Designing a minibinder against a Pseudidiomarina thermostable hemolysin

The target is a thermostable hemolysin from Pseudidiomarina, or possibly one domain of it, and the binder is a 94-residue minibinder.

Target sequence: MLYQLVTKQHQQRQTVEKFICDRYWTSFHACLLTLPEHLLAVYQDDELIAACGLQFADERQLFSEYYLSRPLEQHHLNGMRFPERRNVVEIGSMAARNGDDLHPLFAAVVEIASQLNKTLVVFTATRYLQRTLARSGVTLMPLADAQESALPLDLQGIWGDYYRHHPKVVCGWLAQGFGRFTATTEAVAC

Starting binder sequence: SSNLTDEEIKQIDEYIAAVTKSQKKLYLKANAPGSKESLTKSEAKTRMRRQLAAQLKYFFLDPPNKTAEQYALEYVDKKLEKIIKEEFGSDLDN

Co-folded model of the target and the binder:
Amino acid sequence: MLYQLVTKQHQQRQTVEKFICDRYWTSFHACLLTLPEHLLAVYQDDELIAACGLQFADERQLFSEYYLSRPLEQHHLNGMRFPERRNVVEIGSMAARNGDDLHPLFAAVVEIASQLNKTLVVFTATRYLQRTLARSGVTLMPLADAQESALPLDLQGIWGDYYRHHPKVVCGWLAQGFGRFTATTEAVAC
Amino acid sequence: SSNLTDEEIKQIDEYIAAVTKSQKKLYLKANAPGSKESLTKSEAKTRMRRQLAAQLKYFFLDPPNKTAEQYALEYVDKKLEKIIKEEFGSDLDN
Repeated sequence: MLYQLVTKQHQQRQTVEKFICDRYWTSFHACLLTLPEHLLAVYQDDELIAACGLQFADERQLFSEYYLSRPLEQHHLNGMRFPERRNVVEIGSMAARNGDDLHPLFAAVVEIASQLNKTLVVFTATRYLQRTLARSGVTLMPLADAQESALPLDLQGIWGDYYRHHPKVVCGWLAQGFGRFTATTEAVAC
Repeated sequence: SSNLTDEEIKQIDEYIAAVTKSQKKLYLKANAPGSKESLTKSEAKTRMRRQLAAQLKYFFLDPPNKTAEQYALEYVDKKLEKIIKEEFGSDLDN
């Protein structure tokens, strides 16, 4: 398994964007308007099998923060202080060829987030994803229910039936919560 | 001009129908009594145009004379005039 960071200038950018957008349409009838600058792509035998967006919390407000009543860093995590924003990455727009490819996707996320000195991962997860990660032994800490009405009006009406899947904003510590994902993949630099 | 297959045309029509339904629902909600927001027909058209172009660009491979985005916008624009008139009533805001 190999993974690759794909910026907007990367030669594979359009292919990875299409992969993500197609899965969001098939799964939810959702029409994604934009994707973040950084995409993470996972390959098996030269085939794209999973991808997601990465957004660093010190660069801008996270998409997941639209659902929160307080700034992200004002939350307490099982009695621990929330980390500095520079140590937080958001995963967004997760797509996989099938459910089995979520594991290598999260393994790649853990590897790259560790290399970038991140300690906490934040994302919005459907009930299915929450249950799948819990069965894999991942510890997730819920922060809020994700309701479409919390989004700015210009971001509403594009998600198809996504919110019928009961998404929540969740987070997890890389070391304690996601330590089960031992990366056997190697980074491919372009 | 691009040569879309019958299946691609069908899929595009499904996108248009889904976006039209969602944006009409949002338009009615935004303009309901007691709403803190409002949305004009012109703004609804702009939203639909943006959403459809973002998805439809992947149906137009790198054409020699225009970008995929330009083809998608032209395709969408031909459809939107009729849709706004039929689904939102009265003529478009110009």

The site on the target spans a helix bearing Glu17, Lys18, Cys21 and Trp25, a loop from His29 to Thr34, and a stretch from Leu153 to Gly160. The binder meets it mainly with its first and second helices. All structures and outcomes here are computed predictions, and none has been tested in the laboratory. Each trial edits the best design so far, called the parent, and is compared with it. Edits always refer to binder residues.

Trial 1 is Q23K, at a first-helix glutamine that grazes target Gln156 and Gly157. The variant is predicted to bind much more weakly. It has no reliable placement on the target, so the cause is uncertain, but a long, charged side chain may fit poorly against this loop.

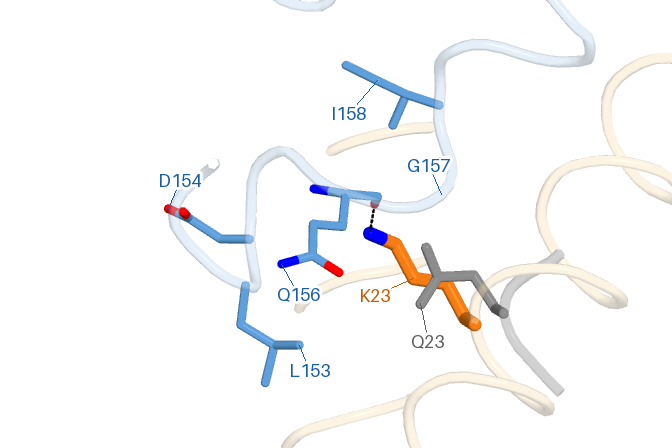
Q23K near target Gln156, Gly157 and Ile158, with the old side chain in gray, the new one in orange and target residues in blue. Each close-up shows one of several predicted models, with close polar atoms joined by dashes; only those that persist from model to model count as bonds in the text.

Trial 2 is V19T+L26D, both in the first helix. Binder Val19 lightly touches target Cys31, and Leu26 rests against target Leu153 and Gln156. The pair is computed to be strongly unfavorable, with no dependable bound structure. Both edits make hydrophobic positions polar, and a carboxylate beside the target's leucine is a plausible cost, though their effects cannot be separated.

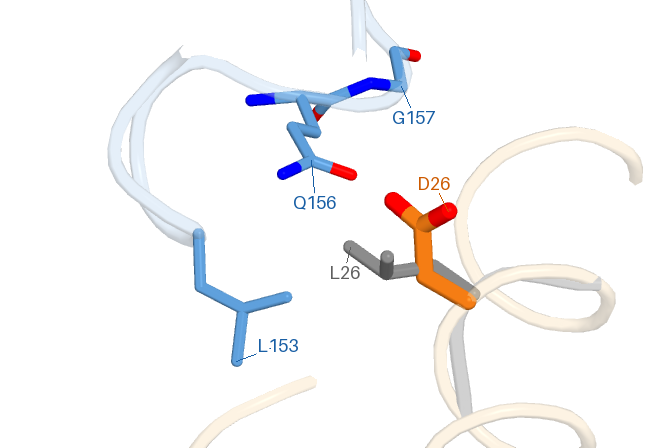
L26D laid onto the parent's pose, beside target Leu153, Gln156 and Gly157.

Trial 3, L26V, shortens the same leucine facing target Leu153 and Gln156. Predicted binding is about the same, and the parent stays. Valine keeps both contacts, and binder Gln23 gains a hydrogen bond to the backbone of target Gln156. A smaller aliphatic group seems sufficient here.

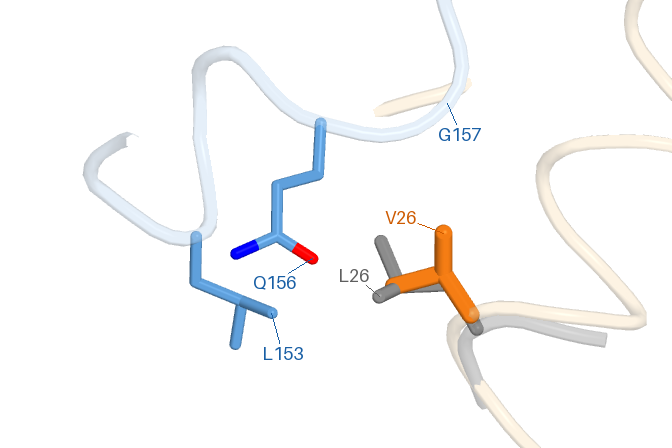
L26V with target Leu153, Gln156 and Gly157.

Trial 4 is E14K+Q23A. In the first helix, Glu14 brushes target Trp25, while Gln23 skims target Gln156 and Gly157. The predicted effect is neutral, and neither edit is kept. Binder Lys14 now lies against Trp25, Ala23 makes no lasting contact, and binder Arg47 stops packing against target Leu153. The glutamine appears dispensable, which suggests that the earlier trouble at position 23 comes from adding lysine.

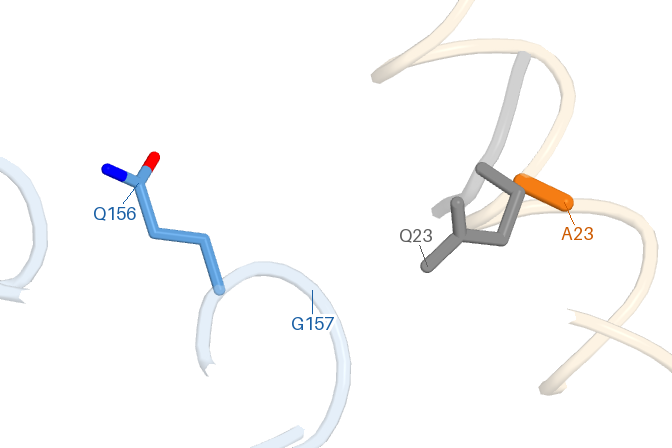
Q23A beside target Gln156 and Gly157.

Trial 5, Y15E, replaces a first-helix tyrosine that leans on target Trp25. It is predicted to diminish binding greatly, and no clear binding mode remains. Tyrosine offers the indole a broad aromatic surface, which a charged, strongly hydrated glutamate probably cannot replace.

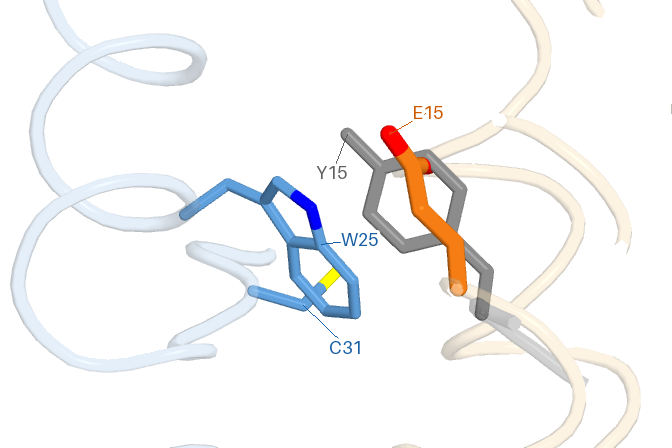
Y15E with target Trp25 and Cys31.

Trial 6 is K29Q, where a first-helix lysine just reaches target Ser149 and Gln156. Computed binding hardly changes, so the parent is retained. Glutamine finds no stable partner, and the lysine's glancing contacts evidently contribute little.

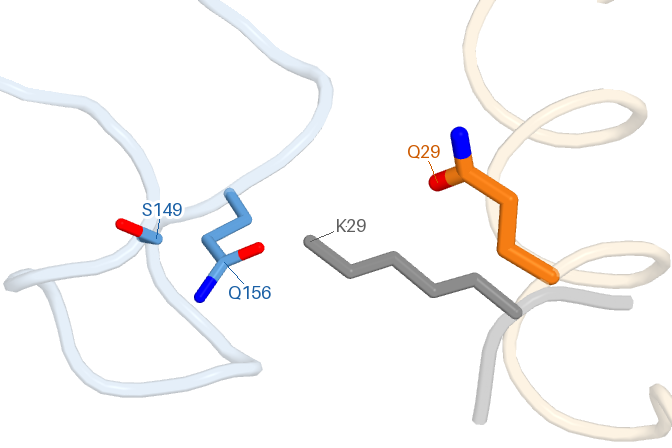
K29Q near target Ser149 and Gln156.

Trial 7 is S22N+Q23Y. Binder Ser22 sits against target Gly157, and its neighbor Gln23 lies at the edge of target Gln156 and Gly157. The predicted effect is negative, and the complex is too uncertain to assign contacts. A bulky ring at position 23 may crowd the loop, but this trial does not isolate either edit.

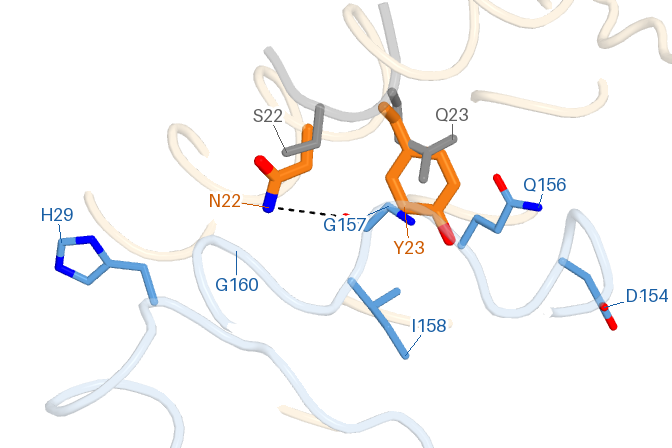
S22N+Q23Y among target His29, Gln156, Gly157 and Gly160.

Trial 8, Q23H+L26H, changes both the glutamine near target Gly157 and the leucine covering target Leu153 and Gln156. Binding is predicted to be much weaker, with no trustworthy docked arrangement. Rigid, polar imidazole rings may suit neither the space beside the loop nor the hydrophobic contact with Leu153.

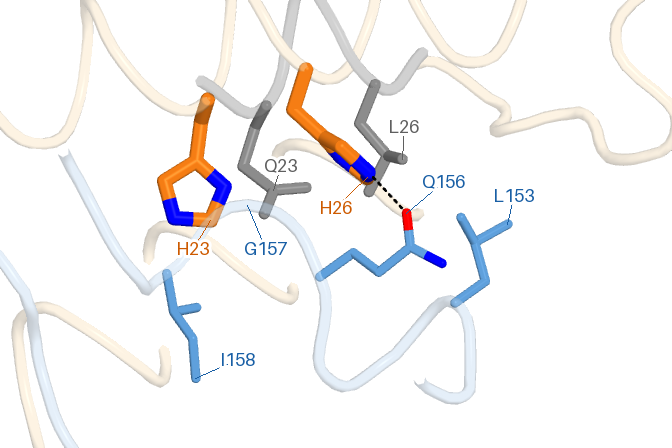
Q23H+L26H facing target Leu153, Gln156, Gly157 and Ile158.

Trial 9 is A54D, at a second-helix alanine tucked against target Leu33. The edit is computed to be highly unfavorable, and the binder has no well-defined position. Aspartate would probably have to shed water next to the leucine without gaining a compensating partner.

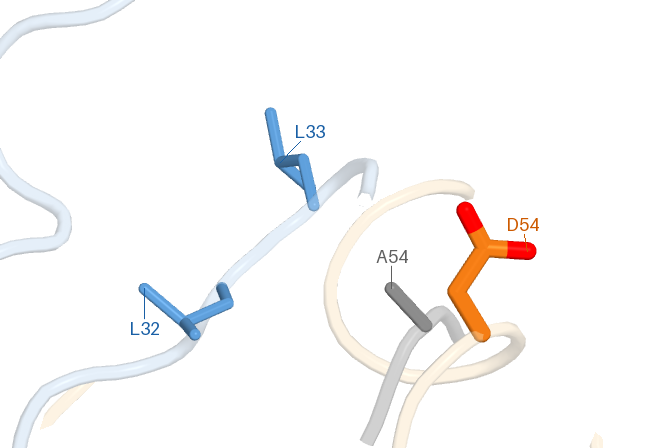
A54D next to target Leu32 and Leu33.

Trial 10 is S2L+K29R, still on the starting design. Binder Ser2 lies in a loop without lasting target contact, and Lys29 grazes target Ser149 and Gln156. The variant is predicted to bind more tightly and becomes the parent. Leu2 remains unengaged, while Arg29 hydrogen bonds to target Gln156. The reach and hydrogen-bond donors of the guanidinium group offer a likely explanation, although neither edit is tested alone.

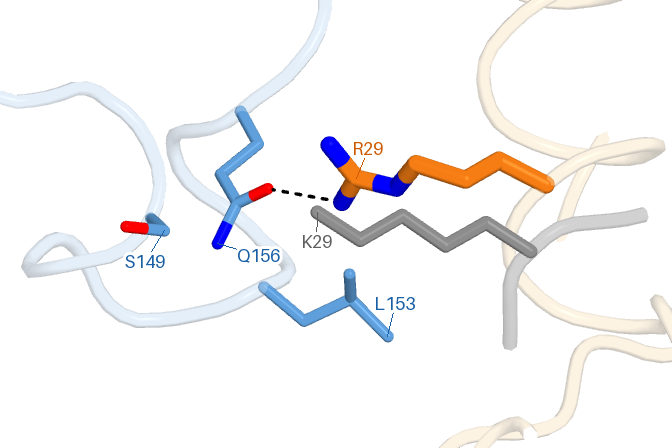
K29R with target Ser149, Leu153 and Gln156.

Trial 11 is V19Y+R29S. In this parent, Val19 nestles against target Cys31 and Arg29 bonds to target Gln156. The predicted effect is strongly negative, leaving no credible bound structure. Tyrosine may be too large for the valine's space, and serine is probably too short to reach Gln156, so either could contribute.

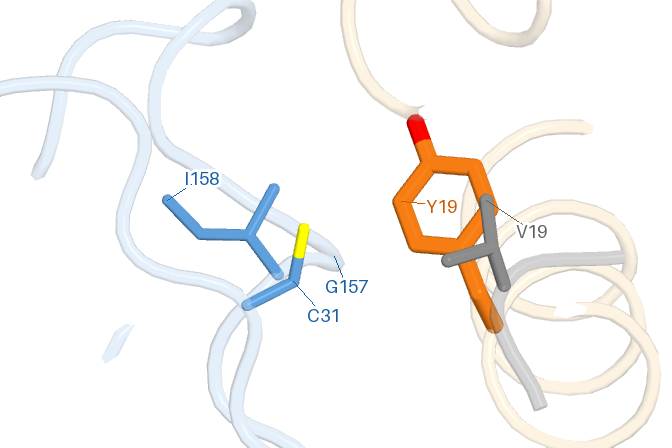
V19Y near target Cys31, Gly157 and Ile158.

Trial 12, K57D, reverses the charge of a second-helix lysine in marginal contact with target Gln14 and Glu17. It is predicted to boost binding greatly and is carried forward. Asp57 itself has no persistent target contact. Elsewhere, binder Ala18 gains packing against target His29, Tyr58 gains a backbone hydrogen bond with target Lys18, and binder Lys21 comes near the like-charged target Arg164. Binder Ala54 loses its packing against target Leu33, and Gln55 loses a hydrogen bond to the backbone of target Leu32. The binder may settle a little differently, but these contacts do not explain so large a gain.

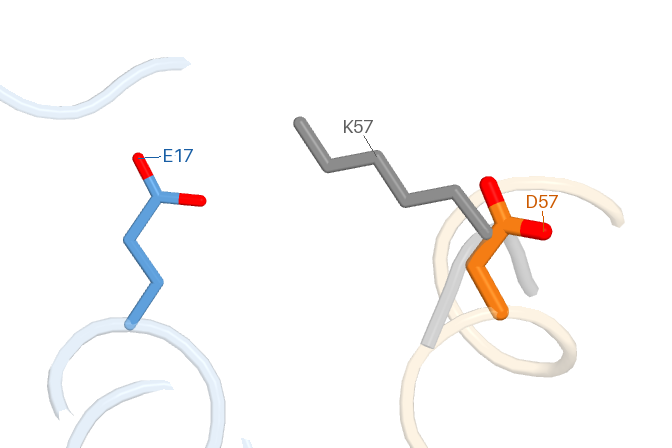
K57D and target Glu17.

Trial 13 is Y15T+L26Y, altering the tyrosine on target Trp25 and the leucine on target Leu153 and Gln156. The pair is predicted to diminish binding sharply. Thr15 still touches Trp25, now joined by binder Val19, and Tyr26 extends its contacts to target Gly157. Binder Arg29 gains a salt bridge with target Glu148. Binder Arg47 gains a hydrogen bond to the backbone of target Gln156, but loses its packing against Leu153 and its salt bridge with target Asp154. The added contacts may fail to offset a smaller surface against the tryptophan and a displaced Arg47.

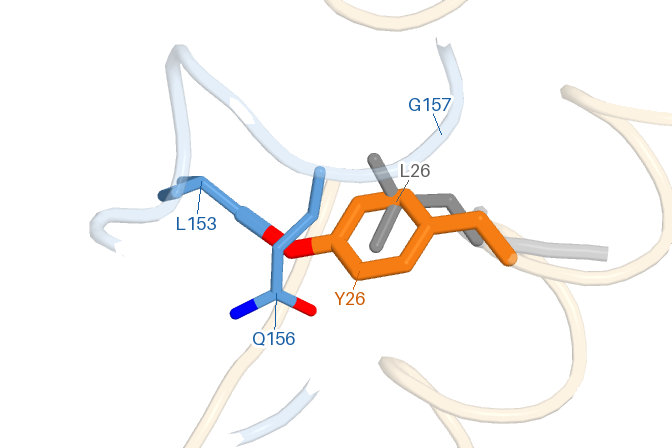
L26Y beside target Leu153, Gln156 and Gly157.

Trial 14 is Q51K, at a second-helix glutamine lying against target Leu33 and Ile158. The variant is predicted to bind far more weakly and cannot be placed with confidence. A neutral amide is likely easier to bury between these hydrophobic residues than a charged amine.

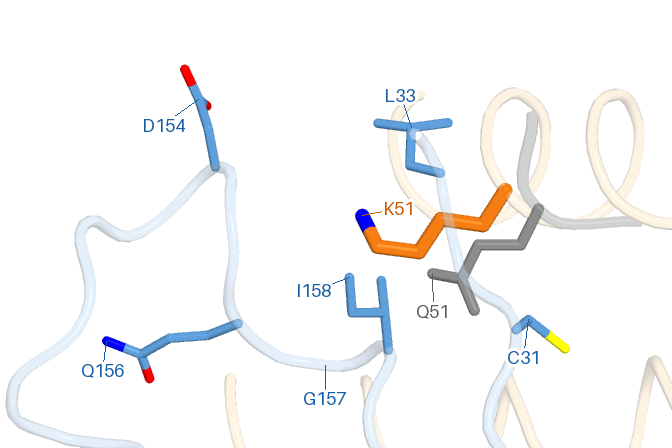
Q51K among target Cys31, Leu33, Asp154 and Ile158.

Trial 15 is R47K+Q51N, both in the second helix. Arg47 packs against target Leu153, hydrogen bonds to its backbone and forms a salt bridge with target Asp154, while Gln51 spans target Leu33 and Ile158. The combination is computed to be unfavorable. Lys47 hydrogen bonds to the backbones of Leu153 and Asp154 but lacks the packing and the salt bridge, and Asn51 reaches only Leu33. Each edit preserves its chemical class, so lost reach and surface are the likely cost.

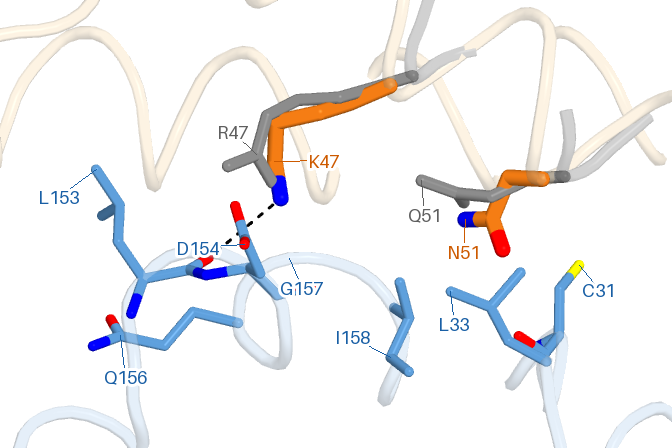
R47K+Q51N with target Leu33, Leu153, Asp154 and Ile158.

Trial 16, R50F, replaces a second-helix arginine lying along target Leu33. Predicted binding is essentially unchanged, and the edit is dropped. Phenylalanine makes the same contact, suggesting that the arginine's aliphatic stem already supplies enough nonpolar surface.

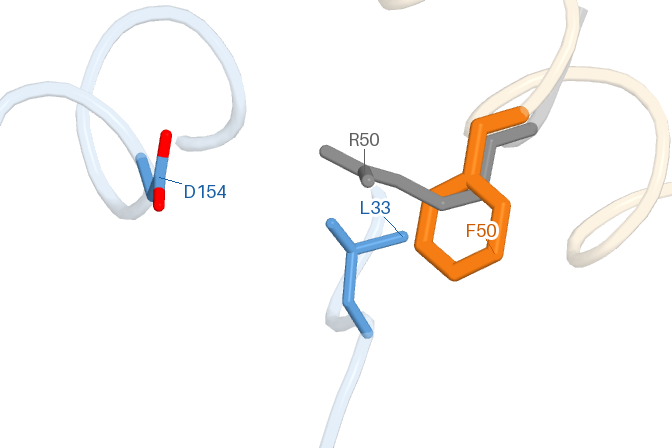
R50F near target Leu33 and Asp154.

Trial 17 is K21D, at the first-helix lysine close to target Arg164. The edit is computed to be neutral, and the parent stands. Asp21 removes the like-charge pairing but forms no stable contact, so the repulsion is probably weak, perhaps screened by water.

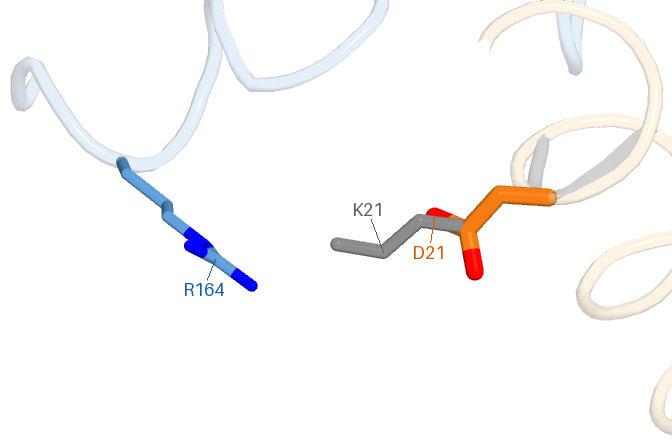
K21D and target Arg164.

Trial 18 is S22N+A54T. Binder Ser22 rests on target Gly157, and Ala54 now only brushes target Leu33. The predicted effect is positive, and both edits are kept. Asn22 hydrogen bonds to the backbone of target His29, while Thr54 lightly touches target Cys31, Leu32 and Leu33. Binder Leu26 gains packing against target Gly157, and Gln23 loses a hydrogen bond to that residue's backbone. The asparagine's new bond is a plausible source of the gain, though it is not isolated. The result also casts suspicion on Q23Y in trial 7, allowing for the different parent.

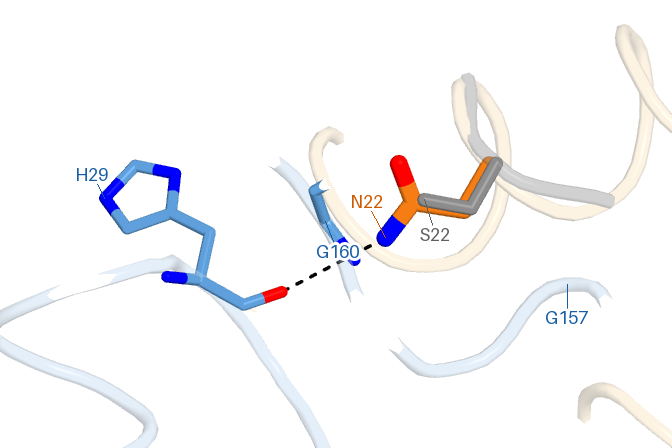
S22N with target His29, Gly157 and Gly160.

This last variant is the best design overall. It carries S2L+S22N+K29R+A54T+K57D, has a confidently modelled interface, and is predicted to bind much more tightly than the start.

Final binder sequence: SLNLTDEEIKQIDEYIAAVTKNQKKLYLRANAPGSKESLTKSEAKTRMRRQLATQLDYFFLDPPNKTAEQYALEYVDKKLEKIIKEEFGSDLDN

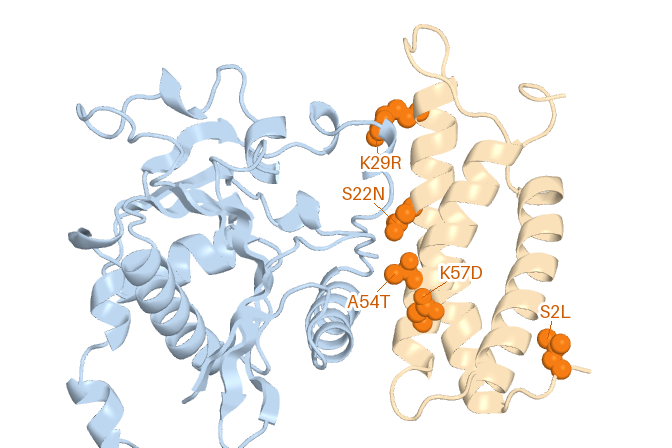
The whole final complex, with the target in pale blue, the binder in pale orange and side chains that differ from the start as orange spheres.

On the binder's first helix, the predictions favor aromatic Tyr15 and small Ala18 against target Trp25, a compact hydrophobic residue at 19, and leucine or valine at 26 against target Leu153. They also favor designs with Asn22 and Arg29, which hydrogen bond to the target's His29 backbone and Gln156, though each arrives with another edit. On the second helix, they favor arginine at 47 to grip target Leu153, and a neutral glutamine at 51, long enough to reach target Cys31, Leu33 and Ile158. Position 50 accepts arginine or phenylalanine. Binder Tyr58, never edited, covers target Glu17, Lys18 and Cys21, and next to it aspartate is strongly preferred to lysine at 57 for reasons the contacts leave open.

The predictions disfavor new charges at binder positions 15, 23, 51 and 54, where the side chain faces nonpolar surface or a close loop. Paired edits also argue, less directly, against bulky rings at 19, 23 and 26, an acid at 26, and shorter side chains at 15, 47 and 51.